# Side-chain recognition between an antibody Fv and 3-aminobutyryl-CoA ammonia lyase

The target was 3-aminobutyryl-CoA ammonia lyase from Acetoanaerobium sticklandii.

Target sequence: MKSVLKIRMSAHDAHYGGGLVDGARMLQLFGDVATELLIMNDGDEGLFKAYDMVEFMAPVFAGDYIEVEGSITEQGNTSRKMIFEARKVIVPRTDINDSACDVLETPIVVCRASGTCVVPKDKQRK

Starting Fv, numbered sequentially along each chain: VH: QITLKESGPTLVKPTQTLTLTCTVSGFSVINANINWIRQPPGKALEWLGVILEGNRTKYNAAFMSRLTITKDNSKNQVVLTMNNMDPVDTATYYCARMGYLSGTLALDYWGQGTLVTVSS VL: DIQMTQSPSSLSASVGDRVTITCKASQDIESKLAWYQQKPGKAPKLLIYDASTRYTGVPDRFSGSGYGTDFTFTISSLQPEDIATYFCQQGLEIRLTFGQGTKLEIK

All structures and outcomes described here were predicted by computation, and none was measured experimentally.

## 1. Heavy N33Y and light R95Y

The first variant combined two edits. Heavy N33, in CDR-H1, only grazed target P59, and light R95, in CDR-L3, had no persistent contact with the target. With both changed to tyrosine, the predicted interaction was greatly strengthened, and this variant became the current lead.

Heavy Y33 lay against target P59 and F61, while light Y95 covered target G17 and G18. Neighboring light I94 gained contact with target G18 and a backbone-to-backbone hydrogen bond with target G17. Broad aromatic rings probably suited both the nonpolar patch and the exposed glycine backbone, although neither edit could be credited separately.

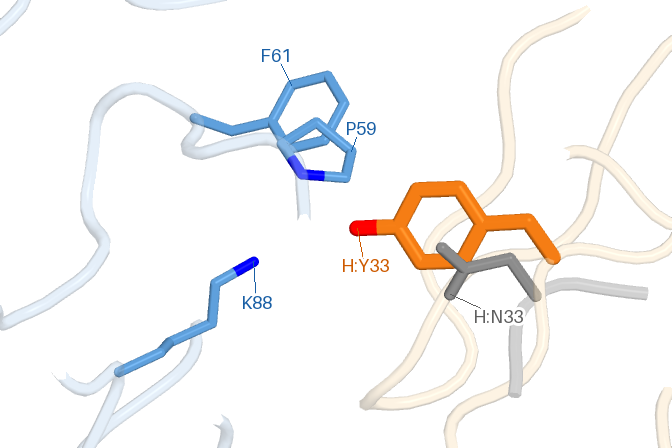
Heavy N33Y beside target P59, F61 and K88, with the old side chain in gray, the new one in orange and target residues in blue. Only one of the repeated predictions is pictured each time, with dashes for its possible hydrogen bonds; the text counts only contacts that most of the models share.

## 2. Light E30I

Light E30, in CDR-L1, rested against target Y16 and formed a hydrogen bond with it. With isoleucine in its place, modelled target engagement was slightly reduced, and the current lead was kept.

Light I30 only brushed target Y16. Elsewhere, packing was lost between heavy E53 and target K88, and between heavy Y100 and target M57. A branched hydrocarbon may have been poorly suited to a position where it found little surface to bury against.

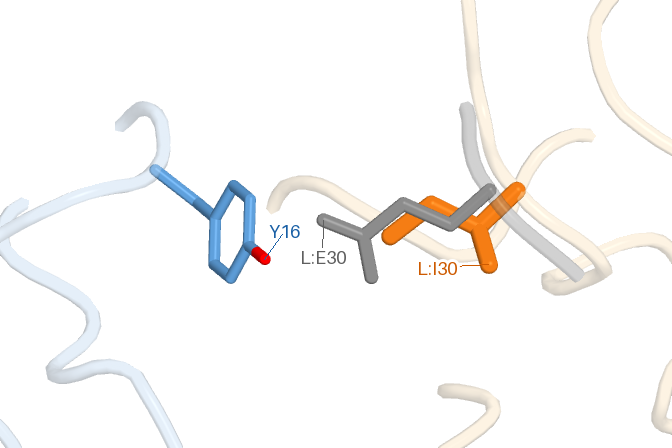
Light E30I beside target Y16.

## 3. Heavy K58T

Heavy K58, in CDR-H2, donated a hydrogen bond to the backbone of target G18. Its replacement by threonine was predicted to be unfavorable, and the edit was not retained.

Heavy T58 made no lasting contact with the target. Along the same loop, heavy E53, N55 and R56 lost their packing against target K88, D95 and F61, respectively, although heavy R56 gained contact with target V91. Threonine was probably too short to reach the target's glycine loop.

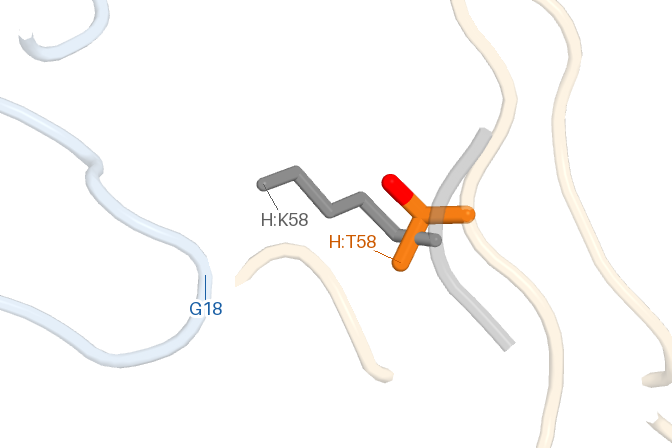
Heavy K58T beside target G18.

## 4. Light L92I

Light L92, in CDR-L3, lay against target Y16. Compared with the current lead, the isoleucine variant gave essentially equivalent predicted binding and was not carried forward.

Light I92 kept the contact, and light K32 gained a hydrogen bond to the same tyrosine. Heavy N55 and R56 lost their packing against target D95 and F61, respectively. The two isomers apparently offered target Y16 a similar nonpolar surface despite their different branching.

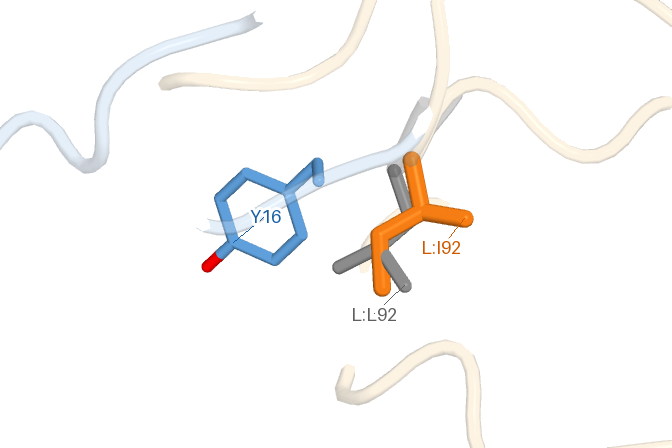
Light L92I beside target Y16.

## 5. Heavy G54Y

Heavy G54, in CDR-H2, formed a hydrogen bond to target R93 through its backbone. In the G54Y variant, the computed interaction was preserved at about the same strength, leaving the current lead unchanged.

Heavy Y54 retained that bond, spread across target V91, R93, D102 and L104, and hydrogen-bonded to the backbone of target E105. Other contacts formed elsewhere, but heavy E53, N55 and R56 lost packing against target K88, D95 and F61, respectively. The added surface may have been offset by this disturbance of its neighbors.

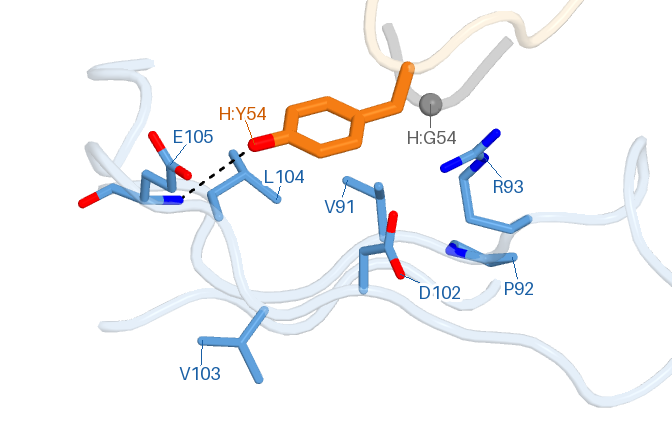
Heavy G54Y with target V91, P92, R93 and D102 through E105.

## 6. Light E30K

This edit reversed the charge of light E30, the hydrogen-bonding partner of target Y16. Predicted engagement was comparable to that of the current lead, which retained glutamate.

Light K30 scarcely reached target Y16, but light E93 came into contact with that ring, while heavy Y100 lost contact with target M57. The original hydrogen bond therefore appeared dispensable. Lysine may have been better tolerated than isoleucine because a flexible, charged side chain is readily solvated.

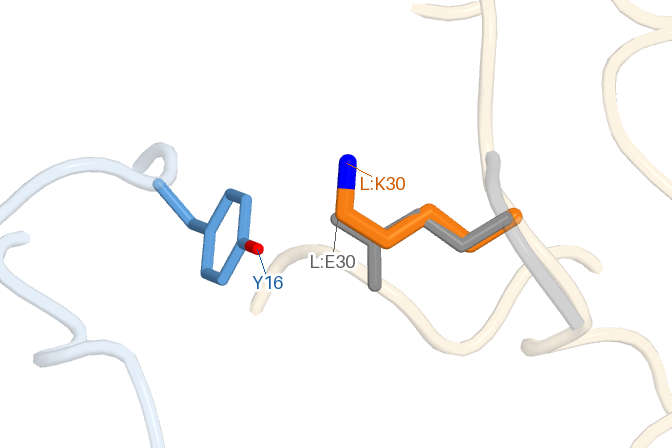
Light E30K beside target Y16.

## 7. Heavy K58F

Phenylalanine replaced heavy K58, removing the amine that bonded to the backbone of target G18. The edit was computed to be slightly favorable, and the variant became the current lead.

Heavy F58 settled against target G18 and F61, while light I94 lost its contact with target G18. Nonpolar packing apparently compensated for the missing hydrogen bond. Taken with the threonine variant, this suggested that reaching the target mattered more here than making a particular polar interaction.

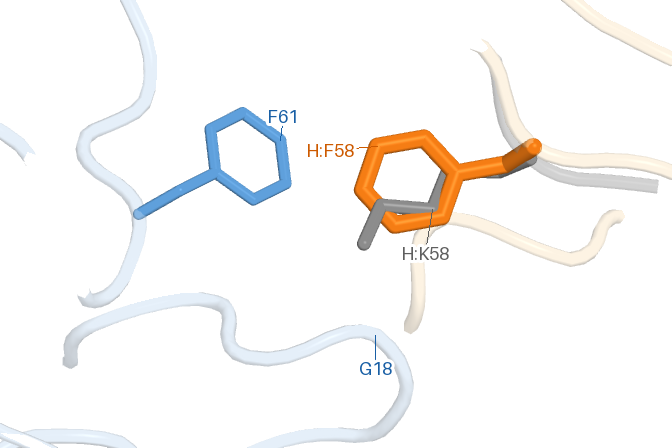
Heavy K58F with target G18 and F61.

## 8. Light L92Y

Light L92, which leaned on target Y16, was changed to tyrosine. The modelled binding was about equivalent to that of the current lead, so leucine stayed.

Light Y92 met the same target ring, and light K32 also came to rest against it. Since leucine, isoleucine and tyrosine fared alike, this contact seemed undemanding about shape, with no evident reward for an aromatic partner.

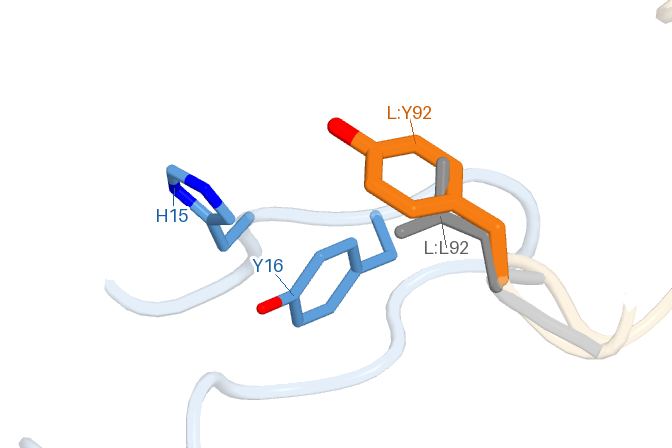
Light L92Y with target H15 and Y16.

## 9. Heavy R56V

Heavy R56, in CDR-H2, lay along target F61 and P92 and formed a salt bridge with target D64. With valine substituted, the Fv was expected to bind more loosely, and the edit was set aside.

Heavy V56 made only glancing contact with the target stretch from P92 to D95. Heavy N55 also lost its hydrogen bond and packing with target D95, although heavy L105 gained contact with target P59. Valine probably lacked both the length to cover the nonpolar surface and the charge to pair with the aspartate.

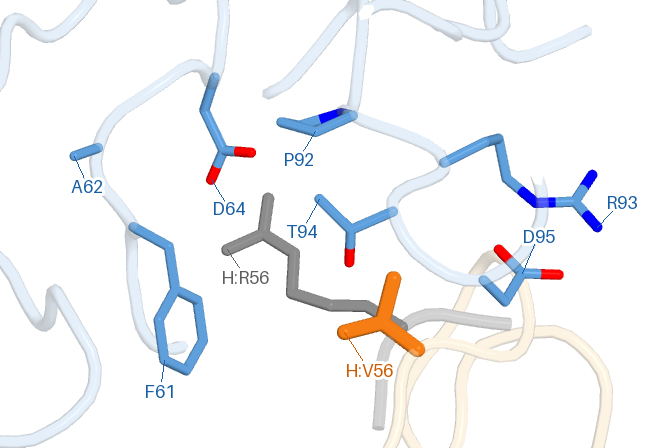
Heavy R56V with target F61, A62, D64 and P92 through D95.

## 10. Heavy Y100R

Heavy Y100, in CDR-H3, covered target F56, A58 and P59. In the Y100R variant, the predicted interaction was greatly weakened, and the current lead was retained.

Heavy R100 instead touched target M57 and hydrogen-bonded to its backbone. Heavy Y33 lost contact with target F61, and heavy N55 lost its hydrogen bond to target D95. The likely cost was the exchange of a ring suited to a hydrophobic patch for a charged group that is difficult to strip of water.

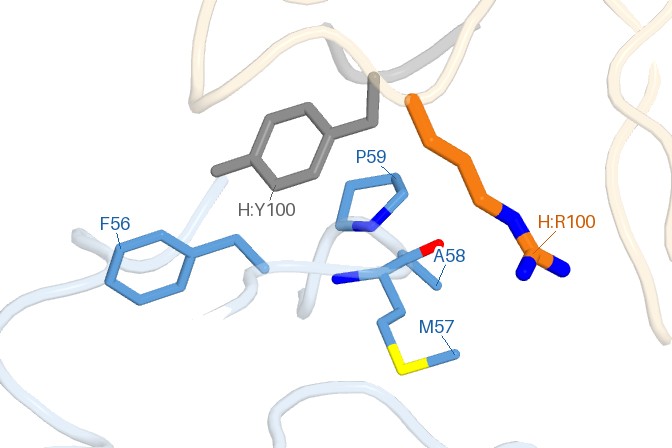
Heavy Y100R with target F56, M57, A58 and P59.

## 11. Heavy R56H

Histidine replaced heavy R56, which spanned target F61 and P92 and paired with target D64. Computed engagement was reduced relative to the current lead, and arginine was kept.

Heavy H56 touched and hydrogen-bonded to target T94, giving up the arginine's partners. Heavy E53, N55 and L105 gained packing contacts, but heavy N55 lost its hydrogen bond to target D95. As with valine, the result suggested that a shorter, largely uncharged residue could not replace arginine's combination of packing and charge pairing.

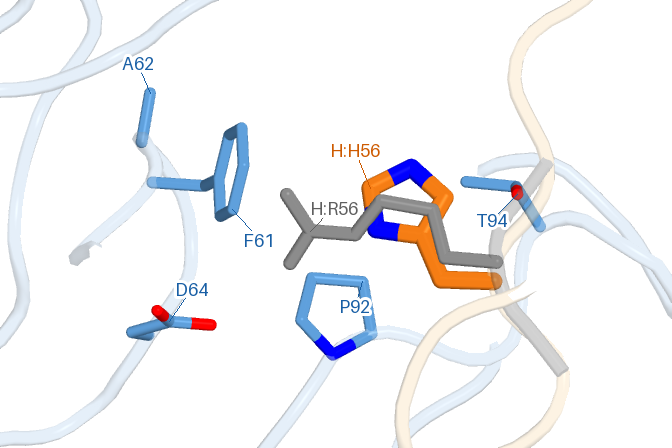
Heavy R56H with target F61, A62, D64, P92 and T94.

## 12. Light E30R

Light E30, still touching and hydrogen-bonded to target Y16, was changed to arginine. The edit had no appreciable effect on predicted binding and was not adopted.

Light R30 hydrogen-bonded to target Y16 and formed a salt bridge with target D22, while heavy L105 gained contact with target P59. Competition from water may have left the new ion pair with little net value. Long side chains of either charge had thus performed similarly here.

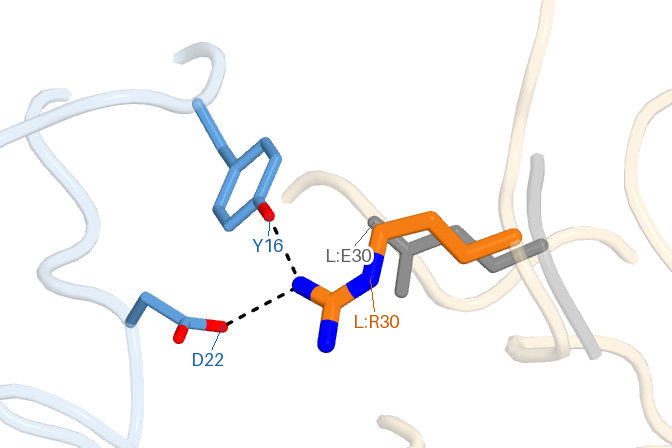
Light E30R with target Y16 and D22.

## 13. Light E93Q

Light E93, in CDR-L3, rested against target G17. Its neutral counterpart, glutamine, produced about the same computed binding as the current lead, which remained unchanged.

Light Q93 preserved the contact with target G17. Because the two side chains are nearly identical in size, the result suggested that the negative charge contributed little.

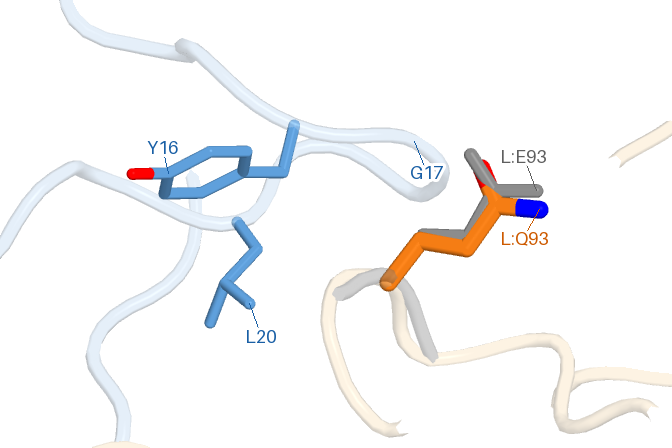
Light E93Q with target Y16, G17 and L20.

## 14. Heavy L52I

Heavy L52, in CDR-H2, sat against target F61. With isoleucine there, the Fv was predicted to bind slightly more tightly, and this variant became the current lead.

Heavy I52 touched the same target residue, so the contacts did not explain the gain. Branching nearer the backbone may have subtly improved the fit.

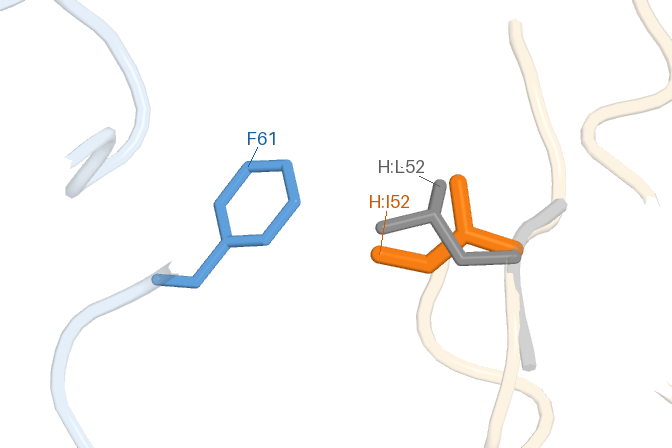
Heavy L52I beside target F61.

## The resulting design and the target's preferences

The best design overall carried heavy N33Y, L52I and K58F together with light R95Y. It ranked far above the starting Fv in the predictions, and its interface was modelled with confidence.

Final Fv: VH: QITLKESGPTLVKPTQTLTLTCTVSGFSVINAYINWIRQPPGKALEWLGVIIEGNRTFYNAAFMSRLTITKDNSKNQVVLTMNNMDPVDTATYYCARMGYLSGTLALDYWGQGTLVTVSS VL: DIQMTQSPSSLSASVGDRVTITCKASQDIESKLAWYQQKPGKAPKLLIYDASTRYTGVPDRFSGSGYGTDFTFTISSLQPEDIATYFCQQGLEIYLTFGQGTKLEIK

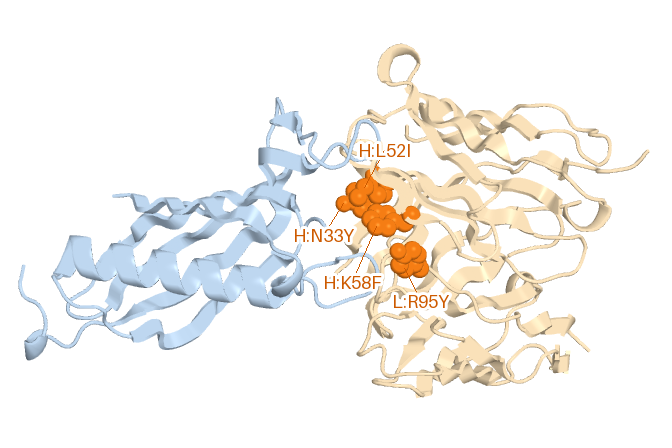
The whole final complex, with the target in pale blue, the binder in pale orange and side chains that differ from the start as orange spheres.

The predictions favored aromatic and aliphatic coverage of the target surface from F56 to F61, supplied by tyrosines at heavy 33 and 100 and, with a slight preference over leucine, isoleucine at heavy 52. Rings also suited target G17 and G18, with light Y95 lying over both and heavy F58 spanning target G18 and F61. The tyrosines at heavy 33 and light 95 were supported only as a pair. At heavy 56, the predictions favored arginine, long enough to cover target F61 and P92 while pairing with target D64. The final model also held a salt bridge between heavy E53 and target K88, whose contribution was not tested directly.

The light-chain positions around target Y16 and G17 were more permissive. Light 30 accepted either charge, light 92 accepted aliphatic or aromatic bulk, and light 93 did not need its charge. Extra contacts from heavy Y54 or light R30 brought no predicted benefit. The predictions argued most strongly against replacing the ring at heavy 100 with arginine, plainly against valine or histidine at heavy 56 and a short threonine at heavy 58, and mildly against isoleucine at light 30.